Client: The target is a DUF1579 domain-containing protein from a Gemmatimonadota bacterium: MAQDHGAMPDVSGEWEMSVEGGFGMLELTVDGYNISGFITLGDHGRLAVHSAKFDGHELYFEMSMEEVTLVFRGRVNGDEYVGEISGPHEMPNMVFTAKRTSR

The starting nanobody, numbered sequentially, is: QVQLQESGGGLVQAGGSLRLSCAASGYSISSYHMGWYRQAPGKEREFVAAIIGGDRIEYADSVKGRFTISRDNAKNTVYLQMNSLKPEDTAVYYCAAVPFSDLVTVYWGQGTQVTVSS

Predicted starting complex, target first:
Amino acid sequence: MAQDHGAMPDVSGEWEMSVEGGFGMLELTVDGYNISGFITLGDHGRLAVHSAKFDGHELYFEMSMEEVTLVFRGRVNGDEYVGEISGPHEMPNMVFTAKRTSR
Amino acid sequence: QVQLQESGGGLVQAGGSLRLSCAASGYSISSYHMGWYRQAPGKEREFVAAIIGGDRIEYADSVKGRFTISRDNAKNTVYLQMNSLKPEDTAVYYCAAVPFSDLVTVYWGQGTQVTVSS
């Protein structure tokens, strides 16, 4: 893409996620300022992420299924992405870590 | 699917104590985030306490220092020790389980009534 020369580091790739005892996969595609992708958690299959934003430091996205929306917010440093999930049902935020395994 | 059954509720004087139990069956609780919620008449269900992942414990501010959540994996049971009870703690208490990797599905128990008289 024309805008990646000298641009902020992008977040594209496959990320292996750990969520306080659970495991998942996050796939991100960056096209200019648009970020899209899929997250796989549990038995719900591969679900689209939405509302994804990256400011060069913080990566934010949401995943919705039926009446539940999970909000992911964290900081990216190279191939590491660490943050919190705003859980459903007023649960305390859960900590996640993710490591990029391919670009 | 995991099935949850609460017990230990009842009527108690303010300042007293109760211990709630949540017996799980079907699956091991070691694979679930486990929590307690409560709902008073006319109010929304609210968070009380949780064991997140293997051992991280969180409490609502309103119960910190008075309530203790714990679990016994061998008995597949989660507990809520409630001390220094107040009339404001009066509610139906629900046990909840959320699979570690799912985060979307919540399994609820049927609830146990706690009534704290002044």

Consultant: Every structure and binding outcome here is computed rather than measured.

Client: I'm tempted to drop the mutant combining Leu103 to Tyr and Val106 to Thr. Would I miss a better binder?

Consultant: No, predicted binding declines sharply. In the parent, these CDR3 residues touch the target: Leu103 at Val19, Leu70 and Met94, and Val106 at His89. The mutant has no reliable pose. Both replacements add hydroxyls, which may be costly to bury, but their effects can't be separated.

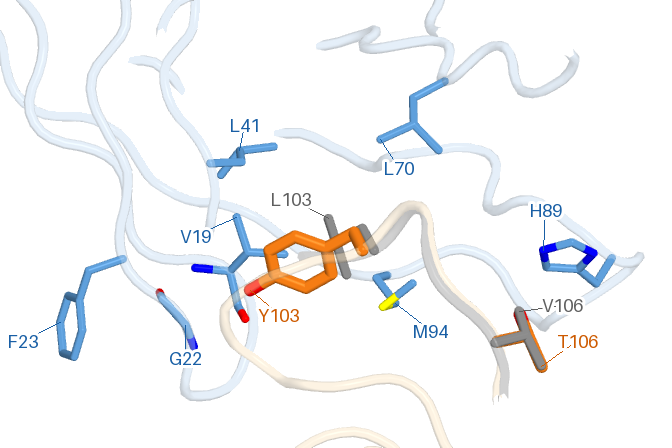
Leu103 to Tyr and Val106 to Thr, overlaid on the parent's pose near Val19, Leu70 and His89, with old side chains gray, new ones orange and target residues blue. These views use one predicted model apiece and draw its polar contacts as dashes; the description keeps to bonds found in a majority of the models.

Client: Would Ile52 to Asn, in CDR2, give a stronger or weaker binder?

Consultant: Much weaker, by prediction. Ile52 rests against the target's Glu20, Pro92 and Met94, whereas Asn yields no dependable pose. A polar amide probably suits the proline and methionine poorly.

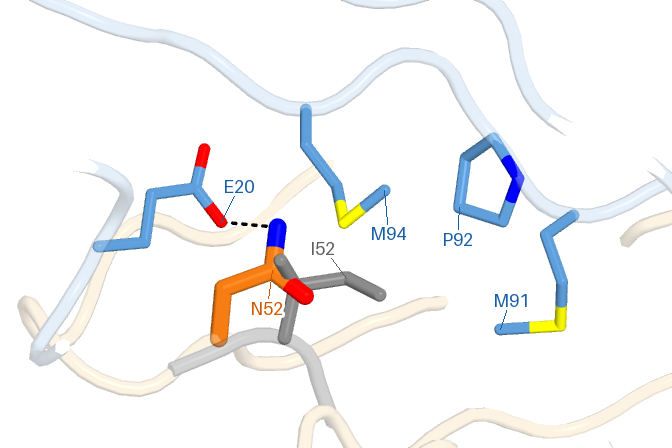
Ile52 to Asn beside target Glu20, Pro92 and Met94.

Client: Does pairing Ser101 to Asp with Val104 to Phe sacrifice binding strength?

Consultant: Yes, a great deal in the model. Ser101 makes a backbone hydrogen bond with target Gly42, and Val104 sits among the target's hydrophobic Met63, Met65, Val68 and Leu70. The mutant can't be placed confidently; the new charge, the bulky ring or both could be responsible.

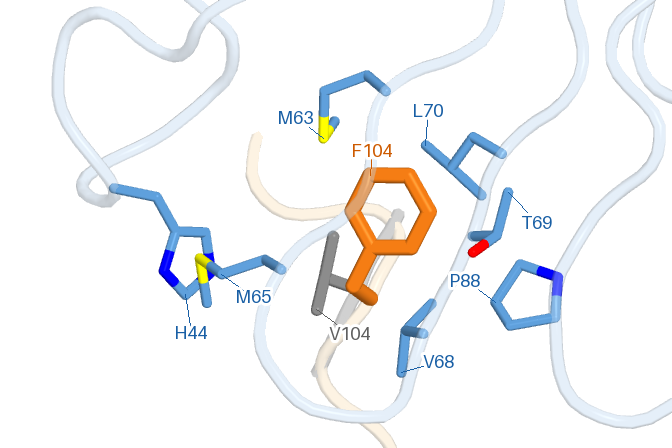
Val104 to Phe, overlaid on the parent's pose near target Met63, Met65, Val68 and Leu70.

Client: Does Arg56 to Lys disrupt association with the target?

Consultant: Yes, predicted association suffers. This CDR2 arginine forms a salt bridge with target Glu20 and a hydrogen bond to the backbone of target Asn93. Lys keeps the charge but gives no trustworthy pose, suggesting that arginine's reach and multiple donors matter.

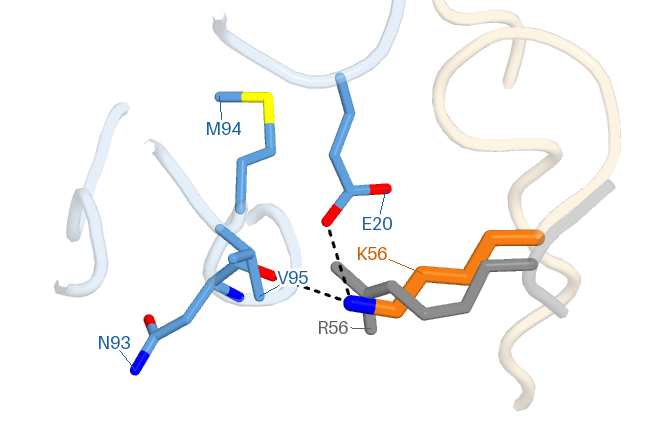
Arg56 to Lys near target Glu20 and Asn93.

Client: Would skipping Ile52 to Tyr mean missing a better binder?

Consultant: No, expected binding declines. Tyr touches the same target residues as Ile, but the binder's Arg56 loses its bond to Asn93 and its Glu58 leaves Pro92. Binder Tyr37 switches its hydrogen bond from the target's His89 backbone to Glu90. The larger ring may unsettle its neighbours.

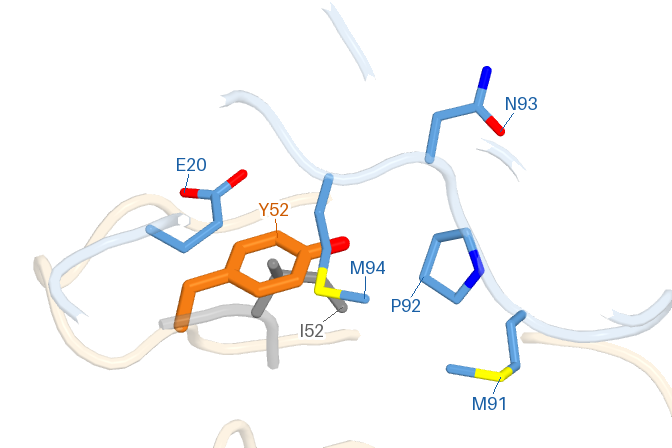
Ile52 to Tyr beside target Glu20, Pro92 and Met94.

Client: Would you call Val104 to Ile stronger or weaker?

Consultant: Stronger, as modelled, so it becomes the parent. Ile keeps target Met63 and Met65 and reaches His44, though contacts with Val68 and Leu70 fade, as does binder Leu103's with Val19. One extra carbon may fill this hydrophobic patch better while preserving valine's branching.

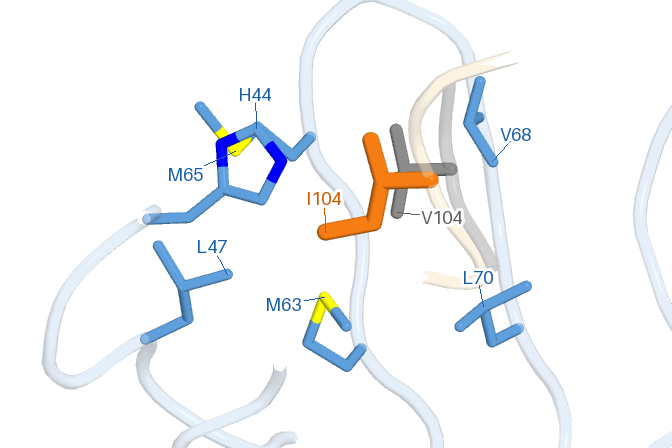
Val104 to Ile among target His44, Met63 and Met65.

Client: Do Phe100 to Asn and Leu103 to Tyr together sacrifice strength?

Consultant: Yes, the predicted loss is large. Asn100 still touches target Gly21, but the pose shifts. Tyr103 trades the target's Leu70 and Ile85 for Val19 and Leu41, and hydrogen-bonds to the backbone at Glu20 and Gly22. Those bonds evidently don't compensate, though neither replacement can be blamed individually.

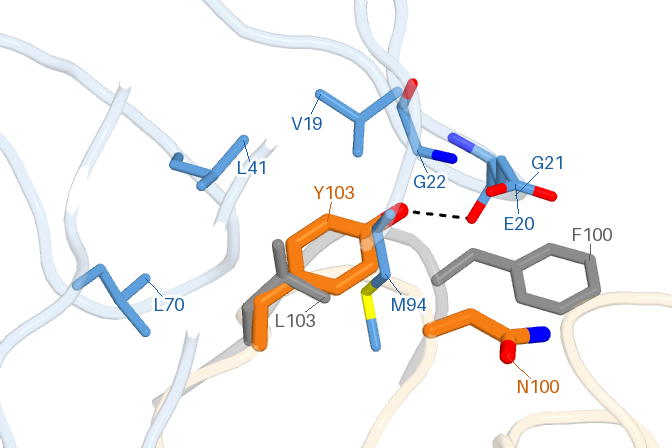
Phe100 to Asn and Leu103 to Tyr near target Val19, Glu20, Gly21 and Gly22.

Client: Does Asp102 to Glu with Leu103 to Phe disrupt association?

Consultant: Yes, severely in the prediction. Asp102 hydrogen-bonds to target His44, while Leu103 nestles against target Leu70, Ile85 and Met94. No convincing pose remains. Both side chains grow, so either might overcrowd this stretch of CDR3.

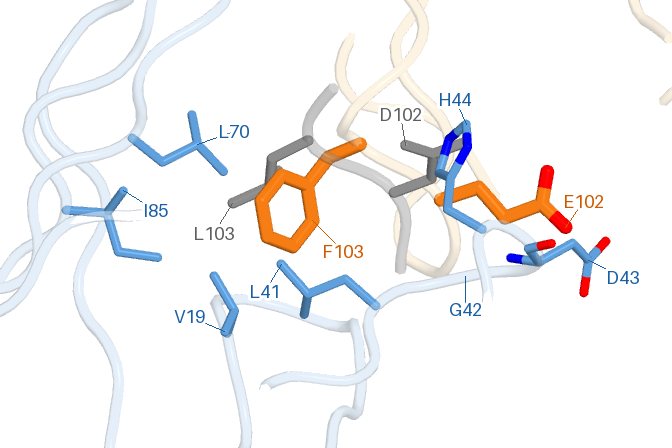
Asp102 to Glu and Leu103 to Phe, overlaid on the parent's pose near target His44, Leu70 and Ile85.

Client: I'm tempted to leave out Val106 to Trp. Would I miss anything?

Consultant: Yes, keep it as the new parent; it is predicted to bind better. Val106 has no lasting target contact in the current parent, whereas Trp lies against the target's Pro88, His89 and Met91. Its broad ring plausibly spans a gap to that loop. An unfavorable approach between binder Glu44 and target Glu90 also disappears, and binder Ser101 gains a hydrogen bond to the target's Phe23 backbone.

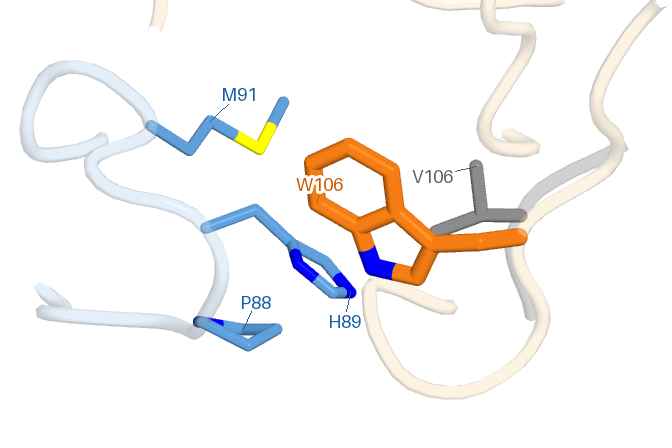
Val106 to Trp beside target Pro88, His89 and Met91.

Client: Is the binder stronger or weaker with Phe100 to Leu?

Consultant: Far weaker, computationally. Phe100 lies on target Gly21; Leu makes no steady contact, and the binder adopts a different pose. Glycine leaves the backbone exposed, which may suit a flat ring better than a branched chain.

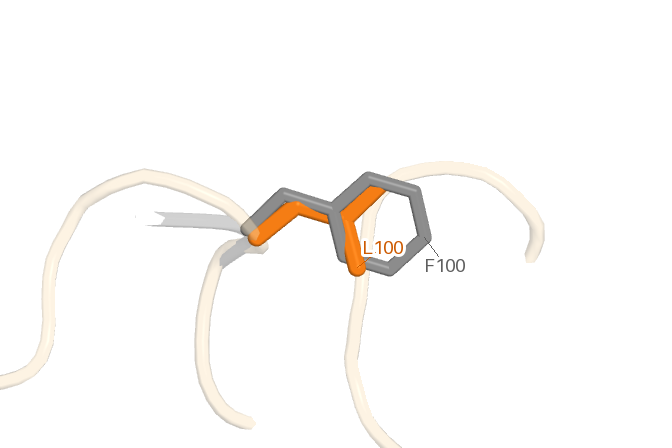
Phe100 to Leu, with the parent laid onto the new pose and no target residue near enough to draw.

Client: Does combining His33 to Asn and Glu58 to Lys cost strength?

Consultant: Yes, predicted strength falls steeply. His33, in CDR1, touches the target's Glu20, Met91 and Met94, while Asn retains only Met94. Lys58 still meets target Pro92 but reverses the charge. Either replacement could contribute.

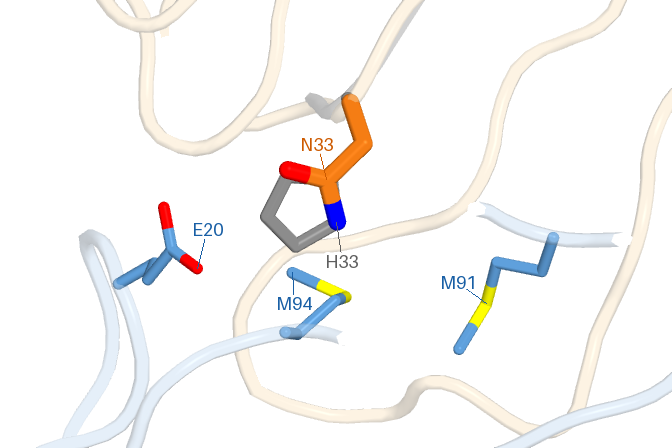
His33 to Asn near target Glu20, Met91 and Met94.

Client: Does Glu58 to Met, on its own, disrupt association?

Consultant: Yes, greatly in the model. Met touches target Pro92 just as Glu does, though binder His33 loses Met91 and binder Ser101 its bond to Phe23. The local contacts don't explain so large a decline.

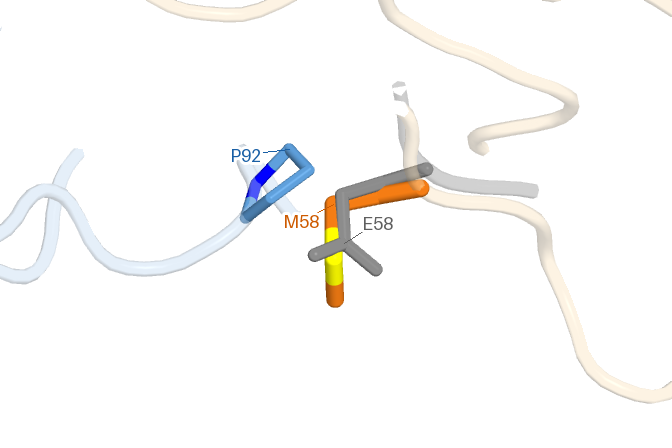
Glu58 to Met beside target Pro92.

Client: Would dropping Arg56 to Gly plus Ile104 to Leu lose a better binder?

Consultant: No, computed binding is far poorer, with no credible pose. Gly removes the side chain that holds target Glu20 and Asn93, and Leu moves the branch point beside target Met63 and Met65. The damage can't be apportioned between them.

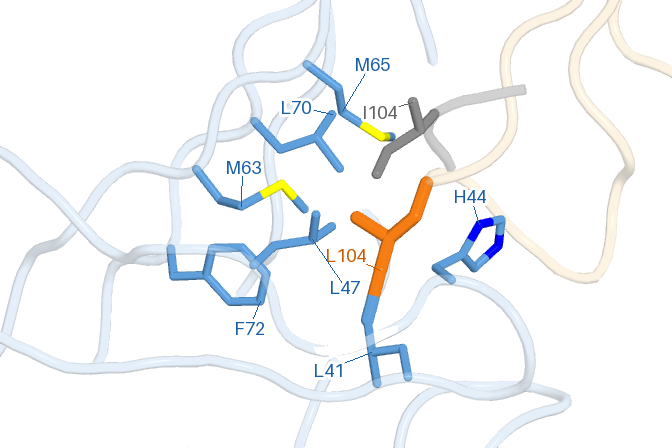
Ile104 to Leu among target His44, Met63 and Met65.

Client: Does Ile52 to Met make a stronger or weaker binder?

Consultant: A much weaker one is predicted. Met keeps target Met94 but loses Glu20, although binder Ala50 now touches target Pro92. Given the Asn and Tyr results, I infer that this position needs isoleucine's compact, branched shape as well as its hydrophobicity.

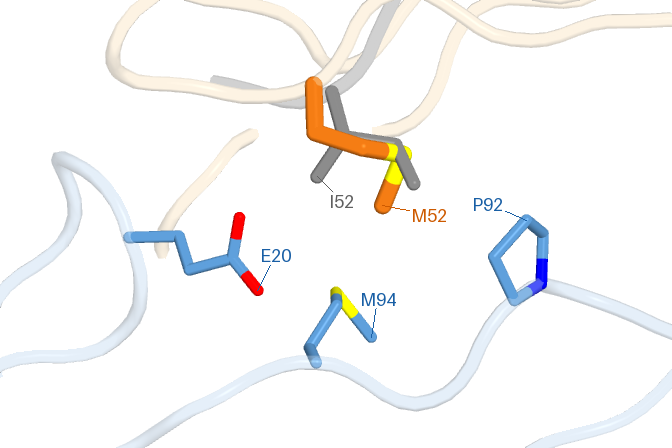
Ile52 to Met near target Glu20, Pro92 and Met94.

Client: Does Ser31 to Thr with Val98 to Leu sacrifice strength?

Consultant: No, predicted strength improves, and both carry forward. Position 31, in CDR1, has no steady target contact either way. In CDR3, Val98 grazes target Met91, and Leu grazes Met94 as well. Such light contacts don't explain the gain or establish which replacement earns it.

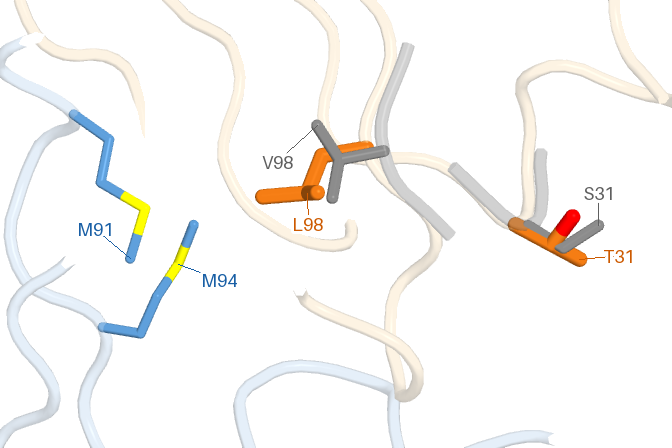
Ser31 to Thr and Val98 to Leu, with target Met91 and Met94.

Client: Does Trp106 to Thr disrupt association?

Consultant: Yes, the modelled disruption is large. Thr only brushes target Pro88 and His89 and loses Met91, while binder Phe47 loses its backbone hydrogen bond to target Glu90. Thr seems too small to support this loop.

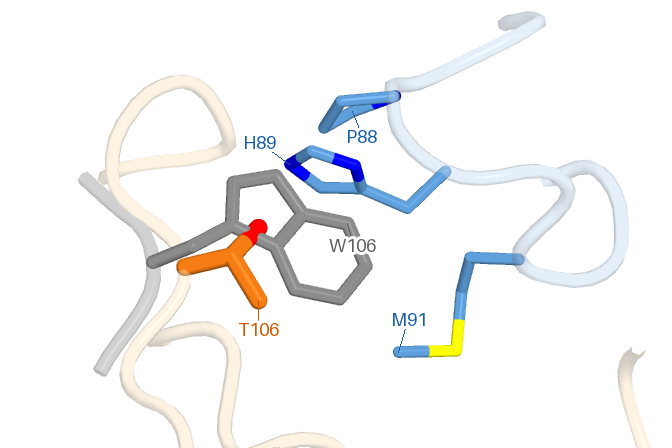
Trp106 to Thr beside target Pro88, His89 and Met91.

Client: If I drop Trp106 to Leu, do I miss a better binder?

Consultant: No, expected binding falls a long way. Of tryptophan's three target partners, Leu keeps only His89. Binder Phe47 again loses its bond, and binder Trp108 leaves His89. Hydrophobicity apparently can't substitute for the broad ring.

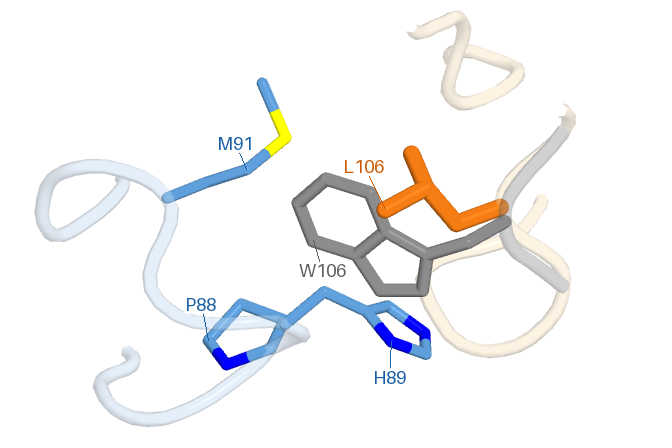
Trp106 to Leu beside target Pro88, His89 and Met91.

Client: Which design is best overall?

Consultant: The one carrying Ser31 to Thr, Val98 to Leu, Val104 to Ile and Trp in place of Val106. It has a confident modelled interface and is predicted to bind far better than the start: QVQLQESGGGLVQAGGSLRLSCAASGYSISTYHMGWYRQAPGKEREFVAAIIGGDRIEYADSVKGRFTISRDNAKNTVYLQMNSLKPEDTAVYYCAALPFSDLITWYWGQGTQVTVSS

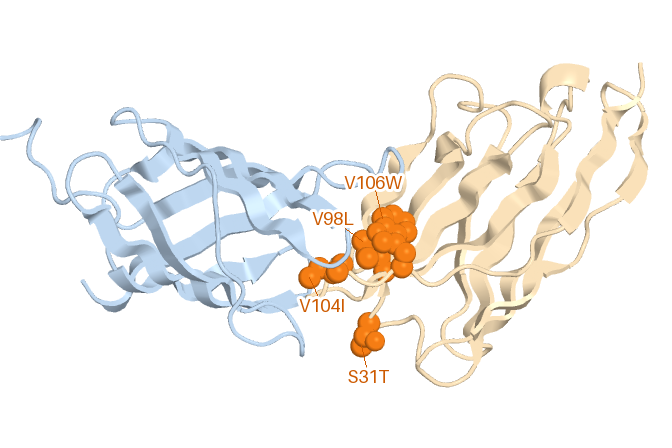
The final complex, with the target pale blue, the binder pale orange and the replaced side chains as orange spheres.

Client: What does this target want from a binder?

Consultant: The predictions favor closely fitted hydrophobic side chains: Ile104 against the target's Met63 and Met65, Trp106 across its Pro88, His89 and Met91, Ile52 beside its Pro92 and Met94, and Phe100 over its Gly21. They also favor Arg56 for target Glu20 and Asn93, and retaining Glu58. The framework's Tyr37 and Phe47 hydrogen-bond to the target's His89 and Glu90.

I would keep the binder's His33, Asp102 and Leu103 too, though their replacements appear only in pairs. Avoid shrinking position 106, removing the ring at 100, or assuming that similar chemistry suffices: Lys at 56 and Met at 52 both weaken predicted binding.